Scientist: An exposed phenylalanine sits amid a largely helical patch on our target, a Pseudomonas integrating conjugative element protein of the PFL_4709 family. The binder is a nanobody.

The target sequence is: MNIHPLLRLCSPAVLFACLSPCLAETWVITDSAHPVDVSADTRLIHLDRLDQLEVALFENLPPDPAQALAAFGEIMSAEVSANISRAHQDIVDAWSLGISRIPAVVVDRQYVVYGDPNLERALDRIGRFRSAAR

The starting nanobody is: QVQLVESGGGLVQPGGSLRLSCAASGFTSSIRVTGWYRQAPGKQRELVARFYSSGSTKYADSVKGRFTISGDNAKNTVYLQMNSLKPEDTAVYYCNAYALDFGPPPILSVYWGQGTQVTVSS

Predicted complex (target, then binder):
């Protein structure tokens, strides 16, 4: 039995106007030591991104704790705050999927290929697996 | 309950060694920086050493080459190995930690242990 790519039924008159491919959700989970080239449609997760941001935040904190807290507050712009929150959420999302190795290519939060730094090849392997499954 | 608990202080002769430990427990936010401060009688508390979650370290000039800070993330513990101790190292040693709640917005908080006495005397 083939997996049907369309998620919705349309009437015959609307079918031609409503025909869209079912877009798979693709995540690449890796770090800076295992680069993977990705398209704009792919969510790229670097598990070491949070640590890299934190080097800039913490390694020059003043010795005095009150001055350290003040300095942290001064560098905490809306952009820096969003980058930290996003990097942290990326780690949570990867661990929630049970990702055990990198690089990992994940489709629809369900199919995973480990150890292939070539995104297109990993997607092709997942696509062939899905076409063979019932 | 959040706690930092120091151990390993004591009385030692000049030239001797001690190893301090600081165990962290009860944190719901993420510990990003740990360190040791000391306060001698009649003096201000001063930074001795810092250990960053990256593995980087920093030291006060007065202890460089004699003290080594290290961490064990699996045990949530930071250590201070103190060698070639001098009478001038006599102080109460405090563990401290900076913990980050990732937010948004990210909030940094500071925590202290109760201290452990180190006495270097003949």
């Amino acid at each position: 039995m083939n997996i049907h790519p369309l998620l919705r039924l349309c009437s015959p008159a609307v079918l031609f106007a409503c025909l869209s491919p079912c877009l798979a959700e693709t995540w690449v989970i890796t770090d800076s030591a295992h680069p993977v080239d990705v398209s704009a449609d792919t969510r790229l997760i670097h598990l070491d991104r949070l640590d890299q941001l934190e080097v800039a935040l913490f390694e020059n904190l003043p010795p005095d704790p009150a001055q350290a807290l003040a300095a942290f507050g001064e560098i905490m712009s809306a952009e820096v705050s969003a980058n930290i929150s996003r990097a942290h959420q990326d780690i949570v999302d990867a661990w929630s999927l049970g990702i055990s190795r990198i690089p990992a290519v994940v489709v629809d939060r369900q199919y995973v290929v480990y150890g292939d730094p070539n995104l297109e090849r990993a997607l092709d392997r997942i696509g062939r697996f899905r076409s063979a499954a019932r | 309950q959040v706690q930092l608990v120091e151990s390993g202080g004591g009385l030692v002769q000049p030239g001797g060694s001690l190893r301090l430990s600081c165990a962290a427990s009860g944190f719901t936010s993420s510990i990003r920086v740990t360190g040791w401060y000391r306060q001698a009688p009649g003096k201000q508390r001063e930074l001795v050493a810092r250990f960053y979650s990256s593995g980087s370290t920093k030291y006060a000039d007065s202890v460089k080459g004699r003290f080594t800070i290290s961490g064990d993330n699996a045990k949530n513990t930071v250590y201070l190995q103190m060698n070639s101790l001098k009478p001038e190292d006599t102080a109460v040693y405090y563990c401290n930690a900076y913990a980050l709640d990732f937010g948004p917005p990210p909030i940094l908080s500071v925590y202290w242990g109760q201290g452990t006495q180190v006495t270097v005397s003949s």

Numbering runs sequentially along each chain, without an antibody scheme. How do they meet?

Colleague: All the structures and binding effects here are computed predictions rather than measurements. That phenylalanine, target F58, touches binder R32 and V33 in CDR1, Y52 in CDR2 and L108 in CDR3. Binder R32 also forms salt bridges with target D51 and E54. CDR3 stretches across target F72, M76, I84 and H88, while the framework rests against target P63 and P65.

Scientist: Take L100→N + F102→Y, in CDR3. Is that beneficial, detrimental or neutral?

Colleague: Detrimental, by prediction, so the starting design stays. Binder N100 leaves target F72 for F58. Binder Y102 hydrogen-bonds to target E54 and keeps I84, but loses L50, H88 and a backbone hydrogen bond to S85. A polar amide may be a poor replacement for leucine beside aromatic rings, though this mutant cannot separate the substitutions.

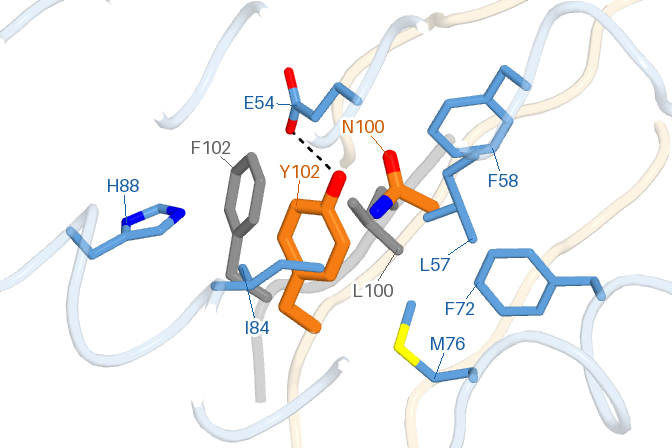
L100→N + F102→Y near target E54, F58, F72 and I84, with old side chains gray, new ones orange and target residues blue. Throughout, dashed lines are the polar contacts of just the one model drawn; the text goes by what most predictions agree on, which may be fewer bonds.

Scientist: How would P105→G + I107→K, further along CDR3, change the interaction?

Colleague: It would be expected to weaken it, so neither is kept. Binder position 105 only grazes target S81 either way, and 107 has no lasting contact. Elsewhere, binder R32 loses its salt bridge to target D51, and binder F102 its backbone bond to target S85. Glycine may loosen a loop that proline holds in shape.

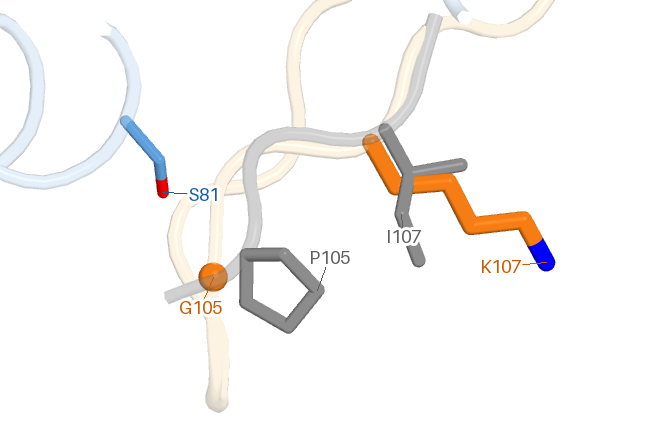
P105→G + I107→K, shown with target S81.

Scientist: Does Y52→I + P106→I give stronger binding than the starting design?

Colleague: Yes, stronger binding is predicted, making this the best design so far. In CDR2, I52 lies against target V55 instead of F58 and E59. In CDR3, I106 meets target M76, S81 and I84, as proline does. Hydrogen bonds to target E59 and S85 disappear, so better nonpolar fit may be compensating, at either position or both.

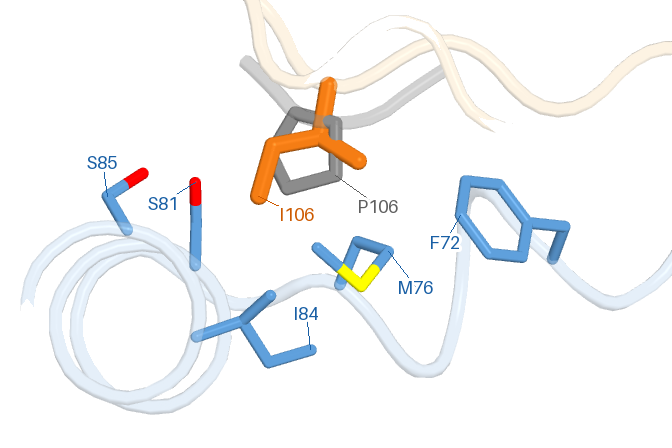
P106→I beside target M76, S81 and I84.

Scientist: Which label fits I106→F + L108→Y: beneficial, detrimental or neutral?

Colleague: Detrimental in the prediction, and the mutant is dropped. Binder F106 moves from target M76 and I84 to S85 and H88. Binder Y108 gives up target F58 and L69, reaches M76 and I84, and hydrogen-bonds to E54. The whole nanobody shifts, and its Y37 loses a bond to the target P63 backbone. The rings may be too bulky for the original arrangement.

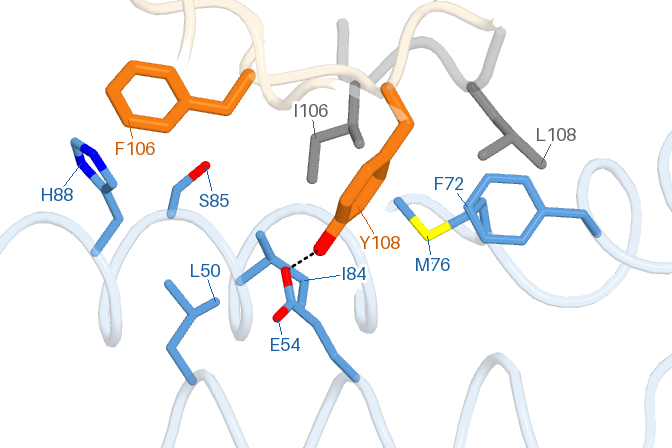
I106→F + L108→Y among target E54, F72, M76, I84, S85 and H88.

Scientist: What would F102→D alone do to the interaction?

Colleague: It would weaken it greatly, as modelled, so phenylalanine stays. The binder's ring nestles against target L50, I84 and H88, whereas aspartate finds no stable partner. A short, charged side chain probably cannot cover that largely nonpolar surface, and nearby target E54 may repel it.

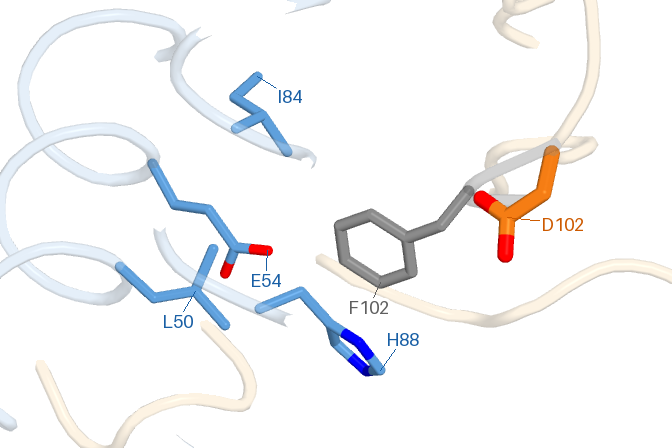
F102→D with target L50, E54, I84 and H88.

Scientist: Does R32→N + S54→R bind more strongly than the best design so far?

Colleague: No, predicted binding is about the same, and neither is adopted. Binder N32 replaces the salt bridge to target E54 with a hydrogen bond, while R54 in CDR2 adds a salt bridge to target D51. One charge pair may be making up for the other.

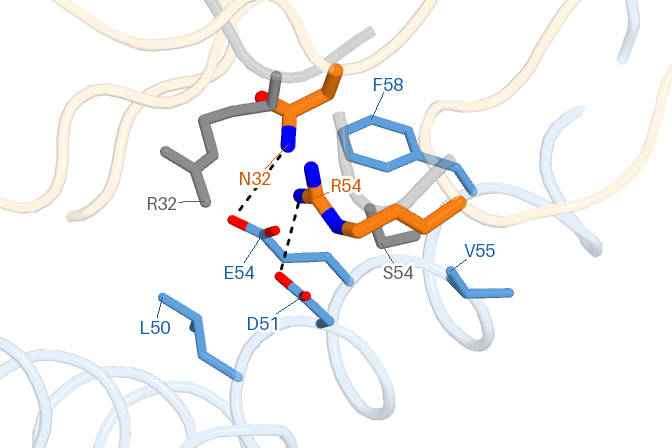
R32→N + S54→R near target D51, E54 and F58.

Scientist: Is I107→K by itself beneficial, detrimental or neutral?

Colleague: Neutral, as computed, so isoleucine remains. Either side chain only brushes target F72, suggesting that this CDR3 position lies mostly outside the interface, where a charge can stay in water.

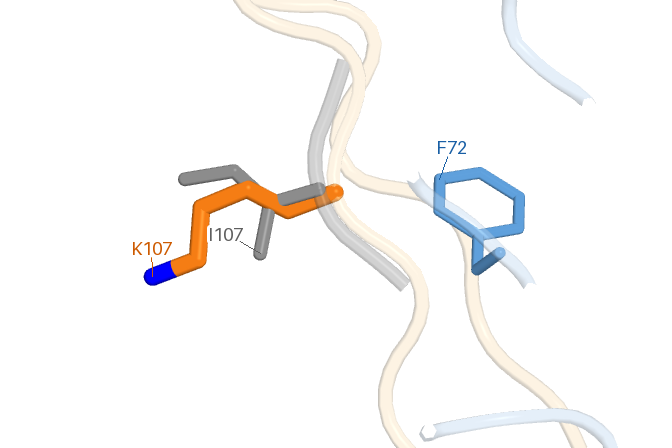
I107→K beside target F72.

Scientist: How would V33→L + I52→F, in CDR1 and CDR2, affect binding?

Colleague: It is predicted to strengthen it, and this becomes the best design so far. Binder L33 stays on target F58, and binder F52 spans both V55 and F58 of the target. Binder K58 gains a salt bridge with target E59, although binder R32 slips off target F58. The larger side chains plausibly enclose that ring better, but neither earns the credit alone.

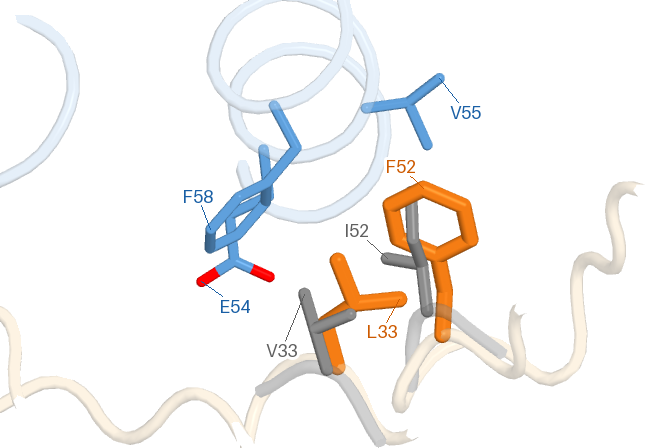
V33→L + I52→F with target E54, V55 and F58.

Scientist: Does I106→S bring stronger binding than that?

Colleague: No, predicted binding weakens sharply, so we keep isoleucine. Binder S106 hydrogen-bonds to target S81 and S85 and still touches M76, but no longer reaches I84. Such bonds replace ones already made with water, so they probably cannot repay the lost nonpolar contact.

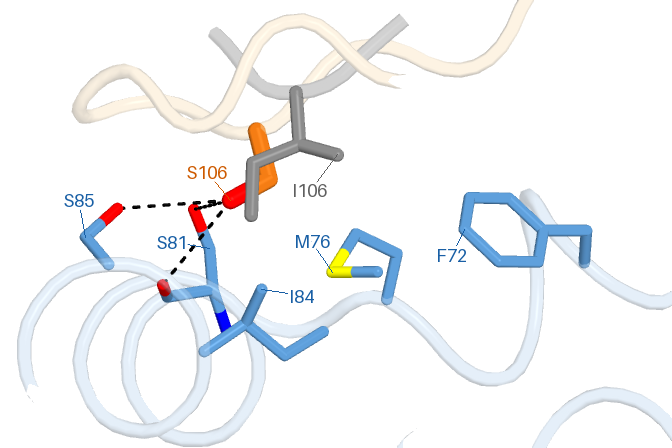
I106→S among target M76, S81, I84 and S85.

Scientist: Would you call L33→I + I106→L beneficial, detrimental or neutral?

Colleague: Detrimental, according to the prediction, and both are discarded. Binder I33 still meets target F58, and binder L106 still meets target M76, S81 and I84, so their own contacts don't explain it. Altered branching may nudge their neighbours: among other rearrangements, binder F52 loses target V55, and binder K58 its salt bridge.

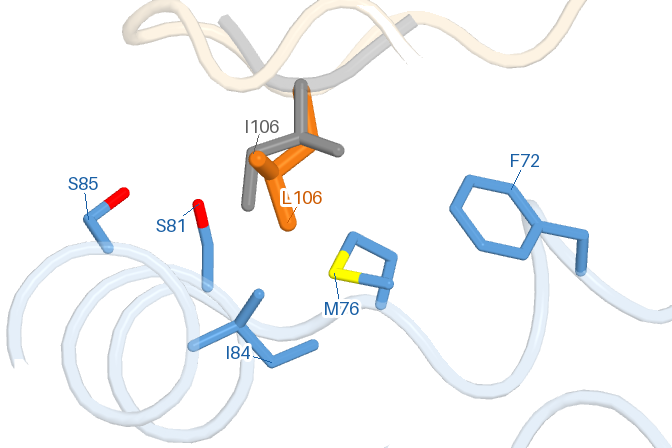
I106→L against target M76, S81 and I84.

Scientist: How would L33→S + K58→R change things?

Colleague: It likely wouldn't change binding, by prediction, so the best design so far stands. Binder S33 still touches target F58, but R58 in CDR2 lacks lysine's salt bridge to target E59, and binder Y37 loses target P63 and P65. Binder R32 and L100 move onto target F58, perhaps offsetting those losses.

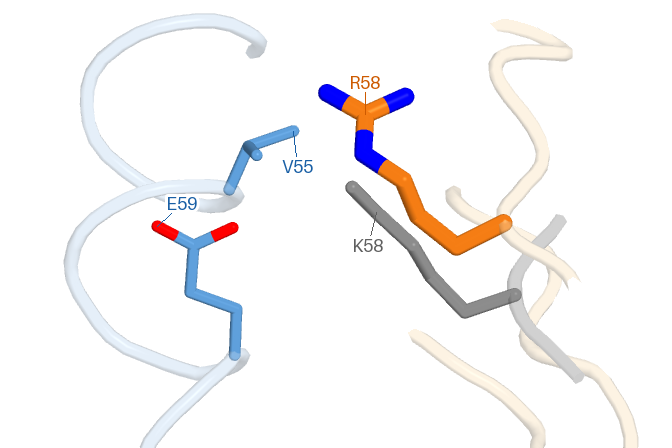
K58→R near target V55 and E59.

Scientist: Does F102→Y on its own strengthen binding?

Colleague: Yes, modelled binding is stronger, and this is now the best design so far. Binder Y102 keeps the ring's contacts with target L50, I84 and H88, while its hydroxyl bonds to target E54. Binder S53 also gains a hydrogen bond to target D51. The benefit probably comes from adding polar bonds without surrendering packing. That casts suspicion on L100→N in the earlier pairing, although the surrounding sequence differs.

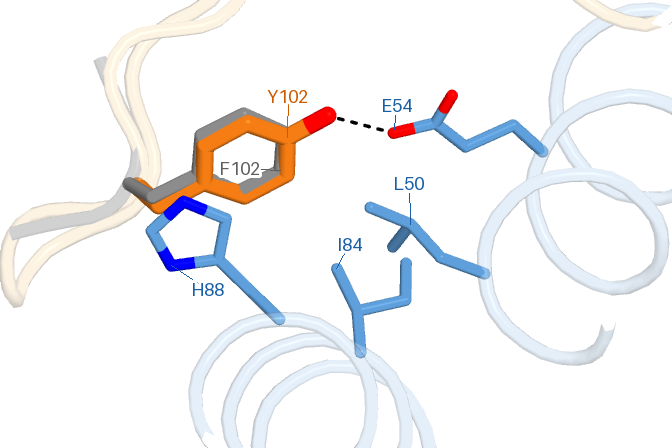
F102→Y with target L50, E54, I84 and H88.

Scientist: In this new setting, is I107→K beneficial, detrimental or neutral?

Colleague: Neutral again in the prediction, and it isn't carried forward. Lysine, like isoleucine, merely skims target F72, so there seems little to gain or lose.

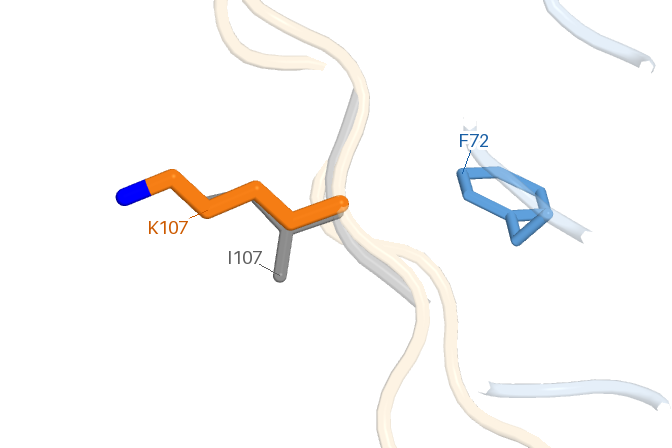
I107→K, shown with target F72.

Scientist: How would Y98→F + L100→F, both in CDR3, alter the interaction?

Colleague: It is expected to leave it much the same, so neither is kept. Binder F98 retains target F58, P65 and A68, suggesting the hydroxyl is dispensable. Binder F100 adds target L57 and F58 to E54 and F72, but binder L108 loses target F58. The larger ring may just redistribute the packing.

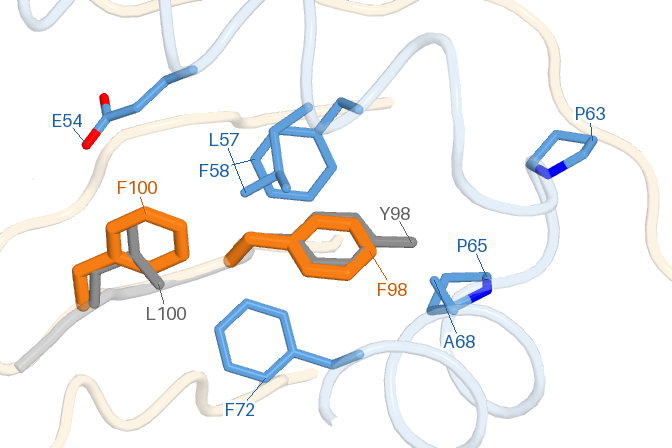
Y98→F + L100→F among target L57, F58, P65, A68 and F72.

Scientist: Does R32→N + L100→M bind more tightly than the best design so far?

Colleague: No, computed binding is far weaker, and the mutant is set aside. Binder N32 trades salt bridges with target D51 and E54 for a hydrogen bond to E54 and contact with F58. Binder M100 keeps leucine's partners and adds target F58. Meanwhile, binder S53 and S54 let go of target D51, and binder F52 of target V55. Losing arginine may matter here because no binder R54 replaces its charge, but methionine could share the blame.

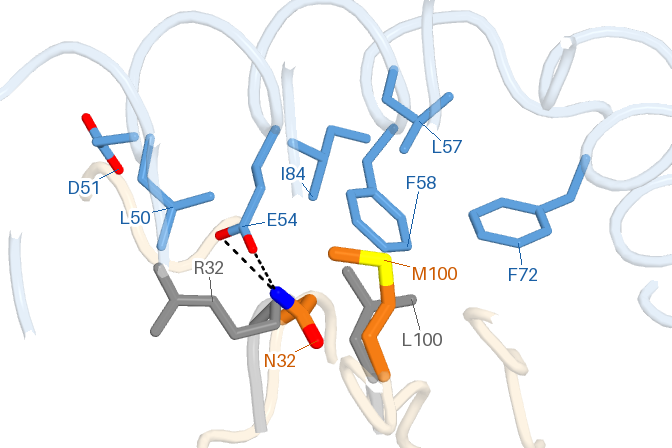
R32→N + L100→M near target D51, E54, F58 and F72.

Scientist: Choose a label for S54→H in CDR2: beneficial, detrimental or neutral.

Colleague: Neutral, as modelled, so serine stays. Histidine rests against target D51 just as serine does. Binder S53 loses its hydrogen bond to that aspartate, apparently at little net cost.

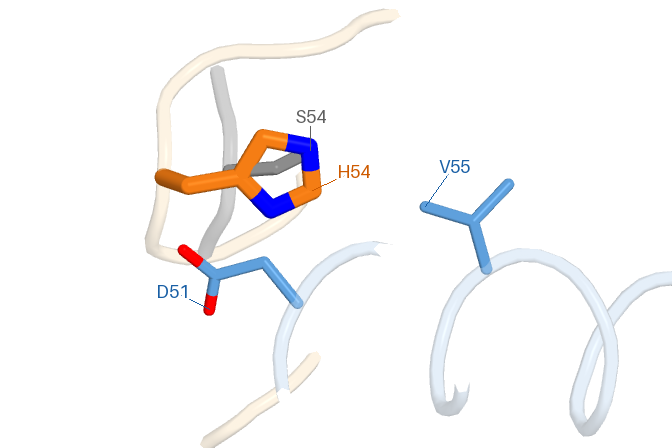
S54→H beside target D51 and V55.

Scientist: And how would S54→H + K58→R change the interaction?

Colleague: Predicted binding hardly moves, so neither is adopted. Binder H54 again touches target D51 while binder S53 loses its bond. Binder R58 forms a salt bridge with target E59, which lysine only grazes in this design. That bridge may be too exposed to water to add much.

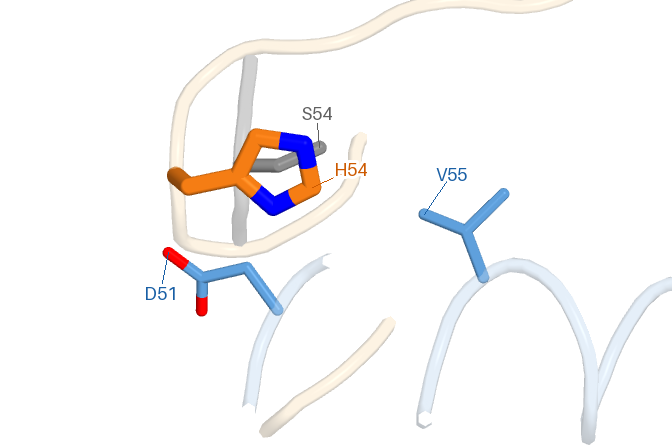
S54→H, shown with target D51 and V55.

Scientist: Which design comes out best overall?

Colleague: The one carrying V33→L + Y52→F + F102→Y + P106→I. It is predicted to bind far better than the start, and its interface is modelled with confidence.

Its sequence is: QVQLVESGGGLVQPGGSLRLSCAASGFTSSIRLTGWYRQAPGKQRELVARFFSSGSTKYADSVKGRFTISGDNAKNTVYLQMNSLKPEDTAVYYCNAYALDYGPPIILSVYWGQGTQVTVSS

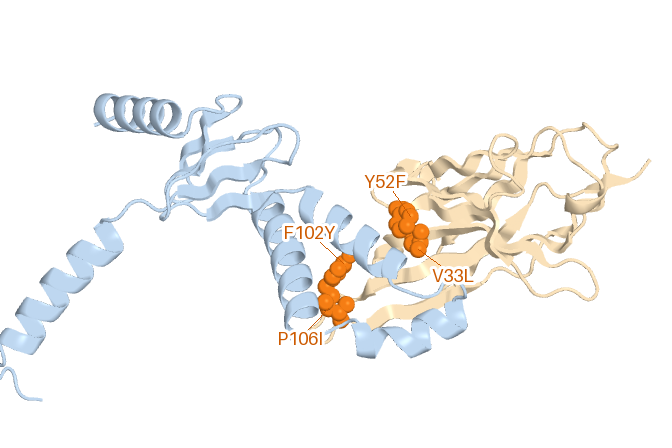
The whole final complex, with the target pale blue, the binder pale orange and side chains that differ from the start as orange spheres.

Scientist: So what does this target want from a binder?

Colleague: The predictions favor nonpolar coverage of its helices, with polar partners for its acidic residues. The clearest preferences are in CDR3. Binder position 102 needs a ring against target L50, I84 and H88, preferably tyrosine to reach E54. Binder position 106 does best with isoleucine against target M76 and I84.

Around target F58 and F72, the favored design uses binder L33, F52, Y98, L100 and L108, though that evidence comes from paired substitutions, and positions 33, 98 and 100 show some latitude. An arginine facing target D51 and E54 seems worth keeping. Binder Y37, V110 and W112 cover target P65, but their preferences are untested. Binder positions 54, 58 and 107 accept some substitutions without predicted gain.

Above all, the predictions argue against aspartate at binder 102 and serine at 106, and against removing R32 together with L100. They also disfavor enlarging 106 and 108 together, and possibly glycine at 105. New hydrogen bonds appear most useful when the nonpolar packing survives.